Biochemist: The target is a DUF4258 domain-containing protein from Candidatus Roizmanbacteria: MRVVYSPHLKDRIKIRNFNENDPRVIFYRADKKYFDTLQNSNISIKNLIYNGAKQQLMKAFIYDKISNSVIIKTIHVESNQEIINRLKIGRYIKR

The starting antibody Fv, with heavy (HC) and light (LC) chains each numbered sequentially, is: VH: QVQLVQSGAEVKKPGSSVKVSCKASGGSSWFRKGMISWVRQAPGQGLEWMGGIIPVLNIPNYAQKFQGRVTITADESTSTAYMELSSLRSEDTAVYYCARPGKKDSDGVWGQGTTVTVSS VL: DIQMTQSPSSVSTSVGDRVTITCRASQDISYDLAWYQQKPGKAPKLLIYDAYFLVSGVPSRFSGSGSGTDFTLTISTLQPEDFATYYCQQLKNIPPTFGGGTKVDIK

Predicted structure:
């Protein structure tokens, strides 16, 4: 199964100066895993060094059955409060 | 293919309640893990999100406009979601849809719609 | 709540024309936008998810673009079956609100 970066993810990595490999690291070695019941996508979260500090980085991915691949859609810093709120309302469920 | 099949049309008097069902075919795992939304459309008007439920958690979320009048429930054993709207008014005359928000081929599924007419 | 402003509200056009429909979000929704087509008496049909991915079976004359707050649905060469009303929906936050719709009519 191939892991593919979306065009949006490629742009975000460049614009926000993320490490190019971080989305793959988060995919394979996540600290936390959720399913997003609103967007129907998989969420992986890992604490990594970003901008000189340890930060909680999130990525979203889907399985694309046409290409038989995993598409990593985006990466961003995820606050604990956002996770807590999304769990509370049932938007995120633990995987 | 997963389908969402809704209950039939209803004619109601002002002040009464209506309960619309939405049964998922072909996929209990699909039904339980994602949000089932309720969306209405008054004649000649746009789409309005009313609320949704995540069946595996039995956690509903409601649009503020409908808070207090709408109750959304789900039954995993029958793969059926329900929307009940109380204290009906003539402006509640609309087609009511259940739907899974769209993200890929197995998503973006809409029920056929249930027409609710509120008249005296 | 995130407000979705869709424009134009209607357009009169001819087969073969290029049609452009826009949605603007009241706050950043990244790429979390879906486009739907609805014909009279029918349920909406998903065309595009994540702002630019075409659903399987949707003709390639449909395309989506944009990110953040400004999004566009384009029909490159309008066909007779494309006369319909089009809606955007943000999926960034609950409530996942819709745009007001754009009716594409024959001129």
């Amino acid at each position: 199964m191939r892991v593919v970066y979306s065009p949006h993810l490629k742009d975000r990595i460049k614009i926000r100066n993320f490490n190019e490999n971080d989305p793959r690291v988060i995919f394979y070695r996540a600290d936390k895993k959720y399913f997003d019941t609103l967007q129907n996508s998989n969420i992986s979260i890992k604490n990594l060094i970003y901008n000189g500090a340890k930060q909680q980085l999130m990525k979203a991915f889907i399985y694309d059955k046409i290409s038989n691949s995993v598409i990593i859609k985006t990466i961003h810093v995820e606050s604990n409060q956002e996770i807590i709120n999304r769990l509370k309302i049932g938007r995120y469920i633990k995987r | 293919q997963v389908q969402l099949v809704q209950s039939g049309a209803e004619v109601k008097k002002p002040g009464s309640s209506v309960k619309v069902s939405c049964k998922a075919s072909g996929g209990s795992s699909w039904f339980r893990k994602g949000m089932i939304s309720w969306v209405r459309q008054a004649p000649g008007q746009g789409l309005e999100w009313m609320g949704g439920i995540i069946p595996v958690l039995n956690i509903p979320n409601y649009a503020q406009k409908f808070q207090g009048r709408v109750t959304i429930t789900a039954d995993e054993s029958t793969s059926t979601a329900y929307m009940e709207l109380s204290s009906l008014r003539s402006e509640d005359t609309a087609v009511y849809y259940c739907a899974r928000p769209g993200k890929k081929d197995s998503d973006g599924v809409w029920g056929q719609g249930t027409t609710v007419t509120v008249s005296s | 709540d995130i407000q979705m402003t869709q424009s134009p509200s209607s357009v009169s056009t001819s087969v073969g024309d290029r049609v452009t429909i826009t949605c603007r979000a009241s706050q950043d929704i990244s790429y979390d936008l879906a486009w739907y087509q609805q014909k009279p008496g029918k349920a909406p049909k998903l065309l595009i998810y994540d702002a630019y991915f075409l659903v399987s079976g949707v003709p390639s004359r449909f395309s989506g673009s944009g990110s953040g707050t400004d999004f566009t649905l384009t029909i490159s060469t309008l066909q007779p079956e494309d006369f319909a009303t089009y809606y955007c929906q943000q999926l960034k936050n609950i409530p996942p609100t819709f745009g007001g719709g754009t009716k594409v009519d024959i001129k």

Structural biologist: All structures and binding effects here are computed rather than measured, and may be mistaken.

Biochemist: Would LC p.Tyr31Leu + p.Asp50Glu tighten or loosen the grip on the target?

Structural biologist: Loosen it, by prediction. Neither this variant nor the start settles into a reliable binding position, so contacts cannot say why. The start remains the template, our best design so far.

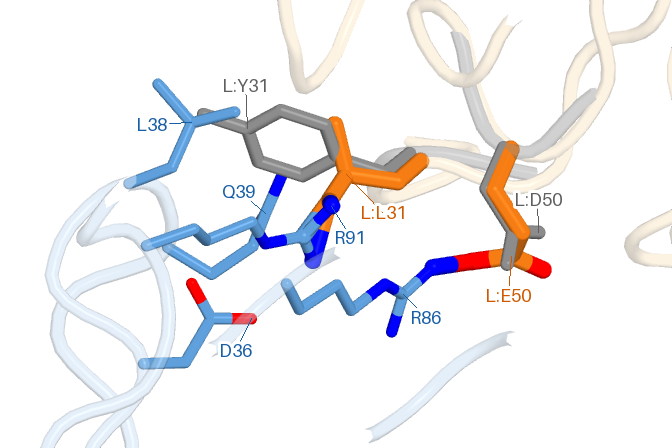
LC p.Tyr31Leu + p.Asp50Glu near target Leu38 and Gln39, with old side chains gray, new ones orange and target residues blue. Dashes in these pictures mark polar contacts in a single prediction; the description keeps to bonds found in a majority of the models.

Biochemist: Will the target be bound less tightly after LC p.Ser30Trp + p.Tyr31Asn + p.Tyr52Ile?

Structural biologist: No, more tightly, the prediction says, and a credible complex appears. In CDR-L1, Trp30 lies against target Met58 and His76, hydrogen-bonding to the latter, while Asn31 meets target His8. Ile52 in CDR-L2 only grazes that histidine. The large indole may provide an anchor, but the edits share the credit and all enter the template.

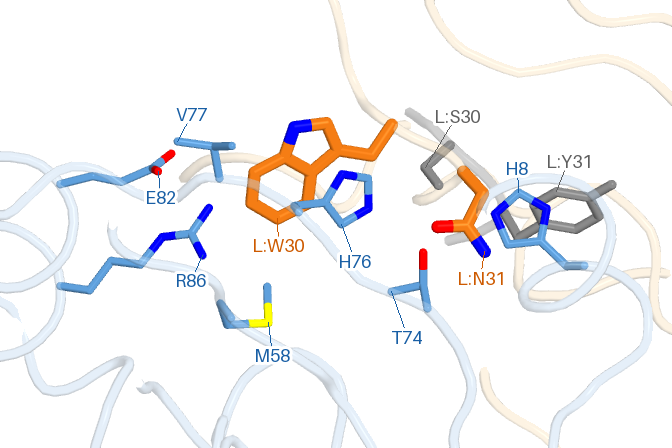
LC p.Ser30Trp + p.Tyr31Asn with target His8, Met58 and His76.

Biochemist: Does HC p.Lys104Arg with LC p.Ile52Tyr make this a better binder?

Structural biologist: Yes, it is predicted to. The restored LC Tyr52 rests properly against target His8, plausibly because a ring offers a broader face. In CDR-H3, Arg104 makes less contact with target Ile62 than lysine does, and the hydrogen bond to target Asn40 passes from HC Asp107 to the HC Pro101 backbone. Both edits are kept, their contributions unseparated.

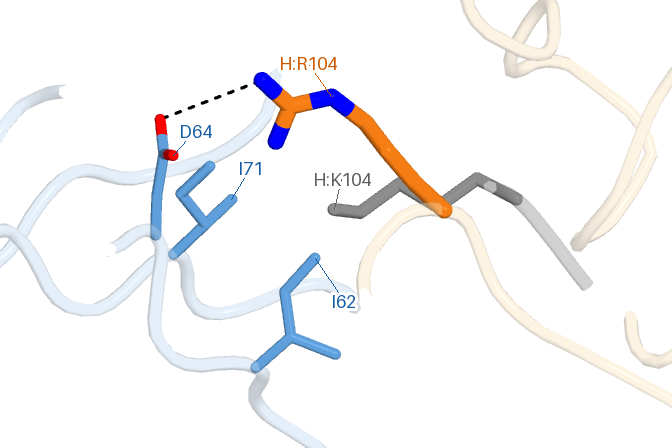
HC p.Lys104Arg with target Ile62, Asp64 and Ile71.

Biochemist: Suppose someone swapped in LC p.Asn31Tyr. Would that be an upgrade?

Structural biologist: No, a predicted downgrade, so asparagine stays. Both residues touch target His8, leaving the difference unexplained. A small polar side chain may simply fit more easily.

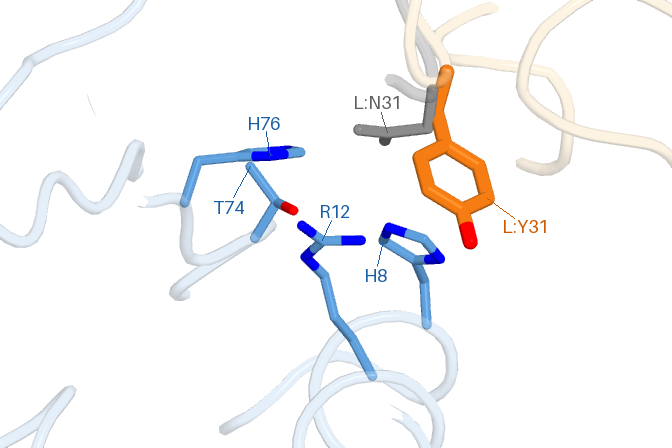
LC p.Asn31Tyr with target His8, Arg12 and His76.

Biochemist: Does HC p.Leu57Ile weaken binding?

Structural biologist: Yes, in the model, and leucine stays. Either CDR-H2 residue reaches target Gly90 and Ile93, but HC Ile54 loses target Gly90, LC Pro96 loses target Leu38, and the bond to target Asn40 reverts to HC Asp107. Branching nearer the backbone may nudge the loop.

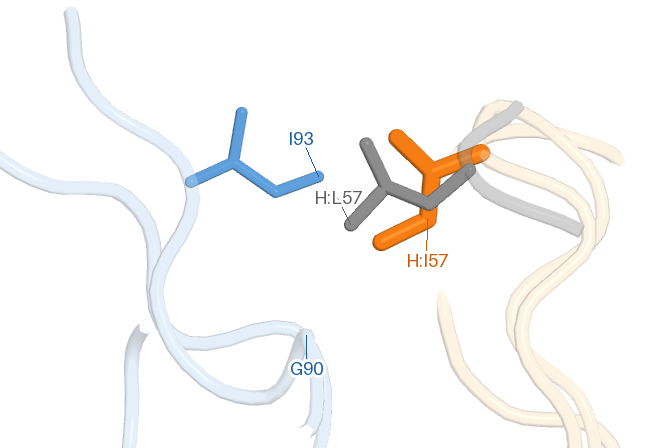
HC p.Leu57Ile with target Gly90 and Ile93.

Biochemist: Should LC p.Leu91Gly go into the affinity-maturation round?

Structural biologist: No; it is predicted to undermine binding severely. Leu91 in CDR-L3 nestles against target Leu38 and Gln39, while its backbone hydrogen-bonds to target Gln39 and Arg91. With glycine, no dependable complex emerges. Removing the side chain probably leaves a gap and frees that backbone to move.

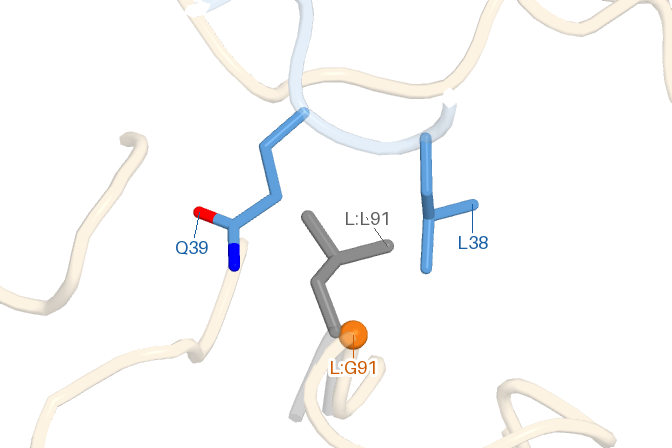
LC p.Leu91Gly with target Leu38 and Gln39.

Biochemist: Would HC p.Pro101Tyr tighten or loosen the grip?

Structural biologist: Tighten it, as modelled, so it joins the template. Proline in CDR-H3 touches target Leu38 and bonds through its backbone to target Asn40. Tyrosine instead leans on target Gln39, against which LC Asp32 stops packing. The larger ring may fill the space better, though the contacts show no obvious net gain.

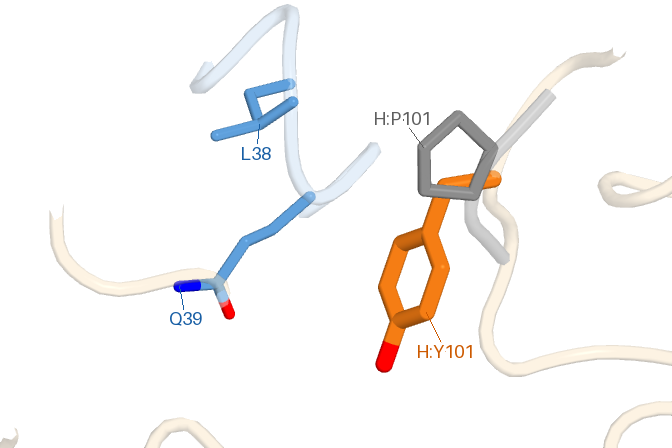
HC p.Pro101Tyr with target Leu38 and Gln39.

Biochemist: Will the target be bound less tightly after LC p.Asp32Asn + p.Leu91Phe?

Structural biologist: Yes, less tightly, by prediction, and neither is kept. Asn32 retains the hydrogen bond to target Gln39, Phe91 retains leucine's contacts, and LC Ile94 even gains target Leu38. The lost charge or the added bulk could be responsible; the contacts don't decide.

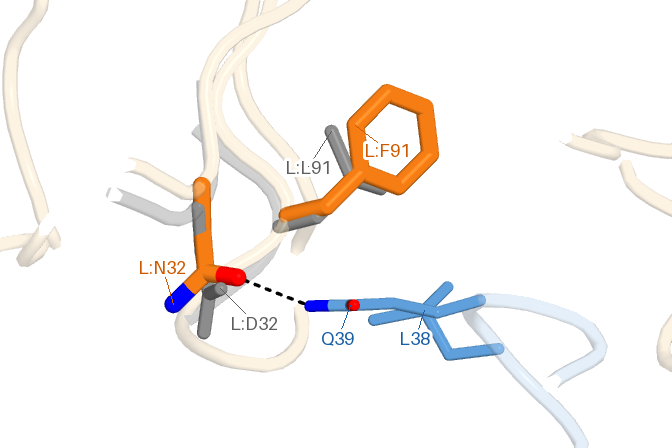
LC p.Asp32Asn + p.Leu91Phe with target Leu38 and Gln39.

Biochemist: Does HC p.Ile54Val make it a better binder?

Structural biologist: No, it's predicted to be about the same. The shorter CDR-H2 side chain keeps target Thr37 but loses Gly90, while HC Met35 picks up target Leu38, perhaps compensating. The template keeps isoleucine.

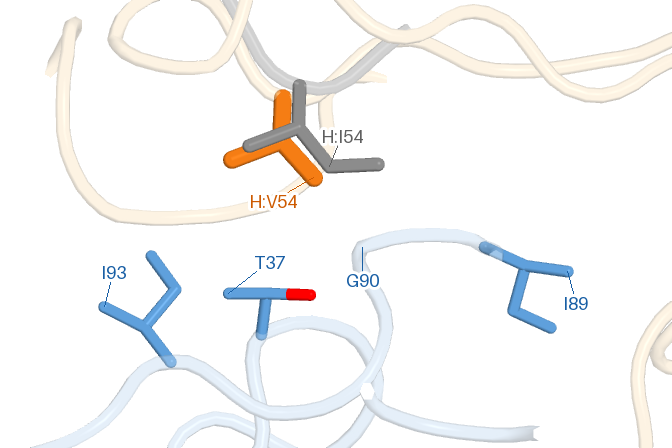
HC p.Ile54Val with target Thr37 and Gly90.

Biochemist: Would swapping in LC p.Tyr52Phe be an upgrade?

Structural biologist: No, more of a wash in the prediction. Either ring sits against target His8, suggesting the hydroxyl adds little. Tyrosine stays.

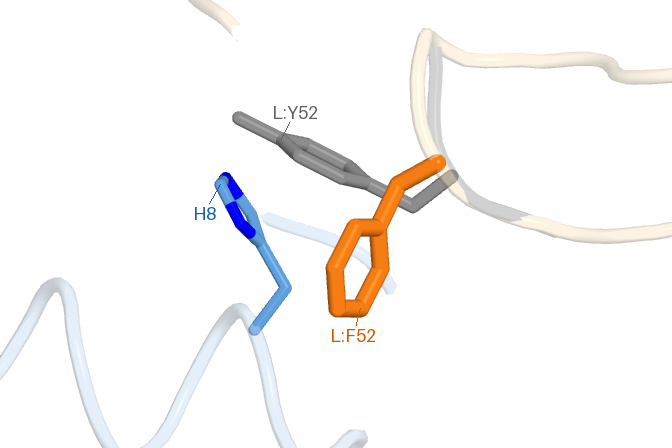
LC p.Tyr52Phe with target His8.

Biochemist: Does HC p.Ile59Lys weaken binding?

Structural biologist: No, it is expected to strengthen it, and is carried forward. Lysine's hydrocarbon stem preserves this CDR-H2 contact with target Ile89, and its charged tip may suit the solvent. Elsewhere, HC Tyr101 shifts from target Gln39 to Leu38. HC Lys103 trades a side-chain hydrogen bond to target Gln39 for a backbone pairing and reaches target Ala60, while LC Phe53 leaves target Lys73. The benefit may be indirect.

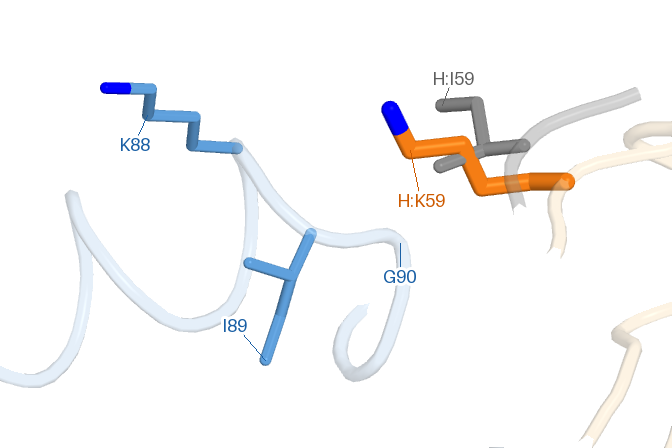
HC p.Ile59Lys with target Lys88, Ile89 and Gly90.

Biochemist: Should HC p.Ile54Leu + p.Lys59Asp + p.Lys103Ser go into the maturation round?

Structural biologist: No; predicted binding falls sharply, and the model cannot place the antibody convincingly. In the template, Ile54 touches target Thr37 and Gly90, Lys59 touches target Ile89, and Lys103 stretches across target Gln39, Ser41 and Ala60. Shortening both lysines plausibly removes much of that surface, but no single edit can be blamed.

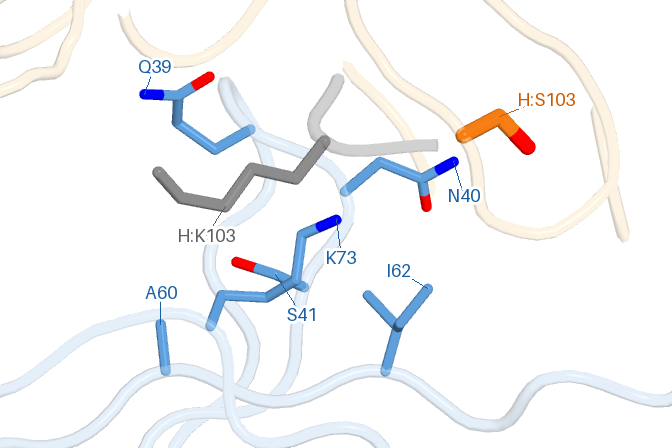
HC p.Lys103Ser with target Gln39, Ser41, Ala60 and Lys73.

Biochemist: Would HC p.Met35Gln tighten or loosen the grip?

Structural biologist: Loosen it, the model suggests, so methionine stays. The CDR-H1 backbone still pairs with target Thr37, but HC Tyr101 slips from target Leu38 to Gln39, and HC Lys103 loses target Ser41 and Ala60. New contacts, including LC Pro96 against target Leu38, apparently fail to compensate. A polar amide may suit this greasy neighborhood poorly.

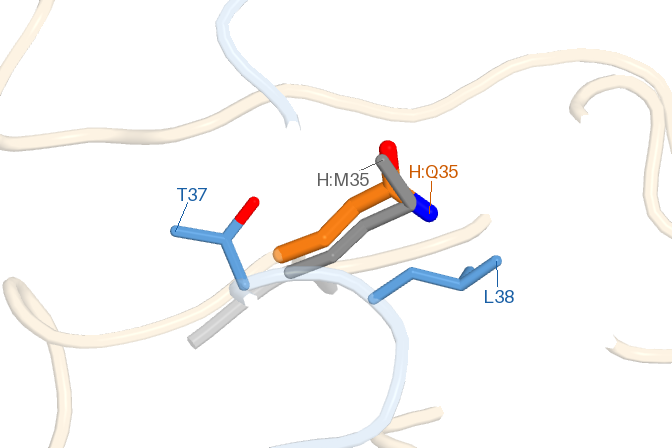
HC p.Met35Gln with target Thr37 and Leu38.

Biochemist: Will the target be bound less tightly after LC p.Trp30Arg + p.Asn31Tyr?

Structural biologist: No, about equally tightly, as computed, and the template stands. Arg30 keeps target His76 but gives up tryptophan's packing against target Met58, Glu78 and Glu82. It takes over from LC Lys92 a salt bridge to target Glu82, along with an awkward proximity to the positive target Arg86. Tyr31 touches target His8 and Arg12 but lacks the hydrogen bonds Asn31 now makes to target His8 and His76. Since tyrosine alone is unfavorable in an earlier template, arginine may be offsetting it.

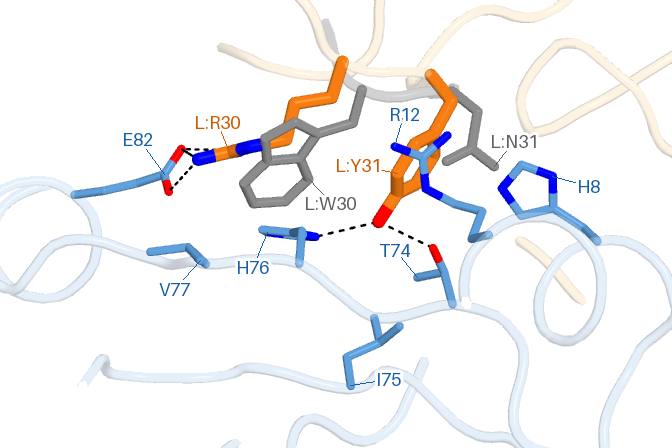
LC p.Trp30Arg + p.Asn31Tyr with target His8, Arg12, His76 and Glu82.

Biochemist: Does LC p.Trp30Arg + p.Phe53Asp make it a better binder?

Structural biologist: Yes, it does in the prediction, and both enter the template. Arg30 again bridges to target Glu82 despite nearby Arg86, and also hydrogen-bonds to the target Val77 backbone. In CDR-L2, position 53 exchanges contact with target Ser6 and His8 for a salt bridge to target Lys73. Complementary charges probably help, though neither edit is tested alone and CDR-H3 contacts also rearrange.

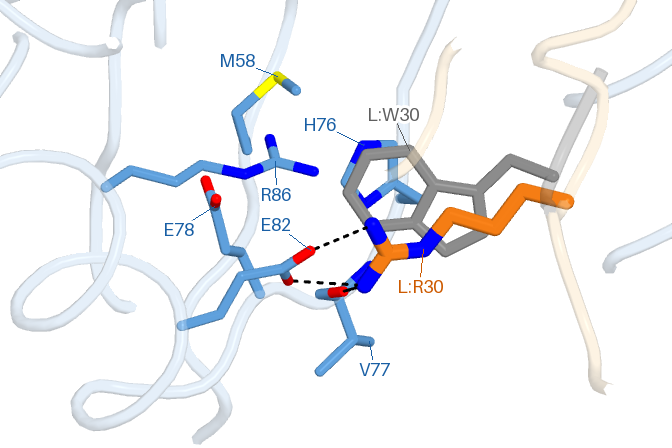
LC p.Trp30Arg with target His76, Val77, Glu82 and Arg86.

Biochemist: Suppose someone swapped in LC p.Leu91Asn. An upgrade?

Structural biologist: No, a downgrade by prediction, so leucine stays. Asparagine keeps leucine's contacts and adds a hydrogen bond to target Gln39, yet HC Tyr101 loses its bond to target Asn40, and HC Lys103 and Arg104 lose packing. The new bond may not repay the cost of burying a polar group beside target Leu38.

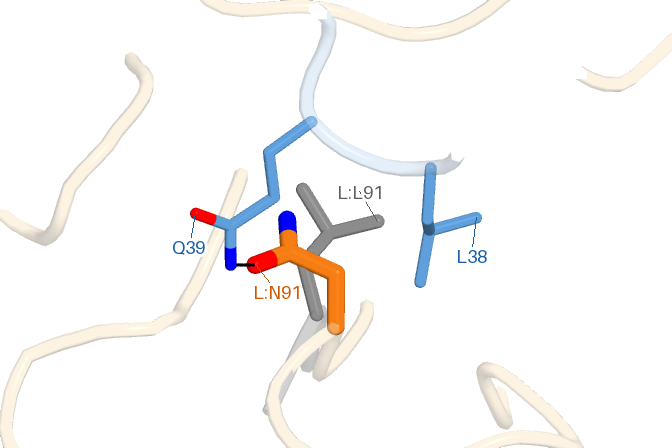
LC p.Leu91Asn with target Leu38 and Gln39.

Biochemist: Which design comes out best overall?

Structural biologist: The one combining HC p.Ile59Lys + p.Pro101Tyr + p.Lys104Arg with LC p.Ser30Arg + p.Tyr31Asn + p.Phe53Asp. It is predicted to bind far better than the start, with a confidently modelled interface: VH: QVQLVQSGAEVKKPGSSVKVSCKASGGSSWFRKGMISWVRQAPGQGLEWMGGIIPVLNKPNYAQKFQGRVTITADESTSTAYMELSSLRSEDTAVYYCARYGKRDSDGVWGQGTTVTVSS VL: DIQMTQSPSSVSTSVGDRVTITCRASQDIRNDLAWYQQKPGKAPKLLIYDAYDLVSGVPSRFSGSGSGTDFTLTISTLQPEDFATYYCQQLKNIPPTFGGGTKVDIK

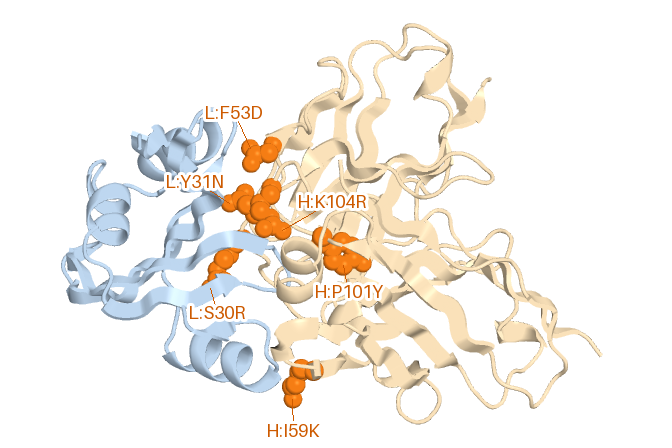
The final complex, with the target pale blue, the binder pale orange and side chains that differ from the start as orange spheres.

Biochemist: What does this target want from a binder?

Structural biologist: The predictions favor a close fit around target Thr37 to Asn40. That means a medium-sized nonpolar leucine at LC 91, methionine at HC 35, tyrosine at HC 101, and probably a long lysine at HC 103, with backbone hydrogen bonds throughout. Along target Ile89 to Ile93, they favor leucine at HC 57 and lysine at HC 59, while HC 54 accepts isoleucine or valine.

Beside target His8, they favor a small polar residue at LC 31 and accept tyrosine or phenylalanine at LC 52. Arginine at LC 30 and aspartate at LC 53 are favored together, facing target Glu82 and Lys73.

They argue against glycine or asparagine at LC 91, glutamine at HC 35, isoleucine at HC 57 and tyrosine alone at LC 31. Even an added hydrogen bond can accompany weaker predicted binding when neighboring loops lose their contacts.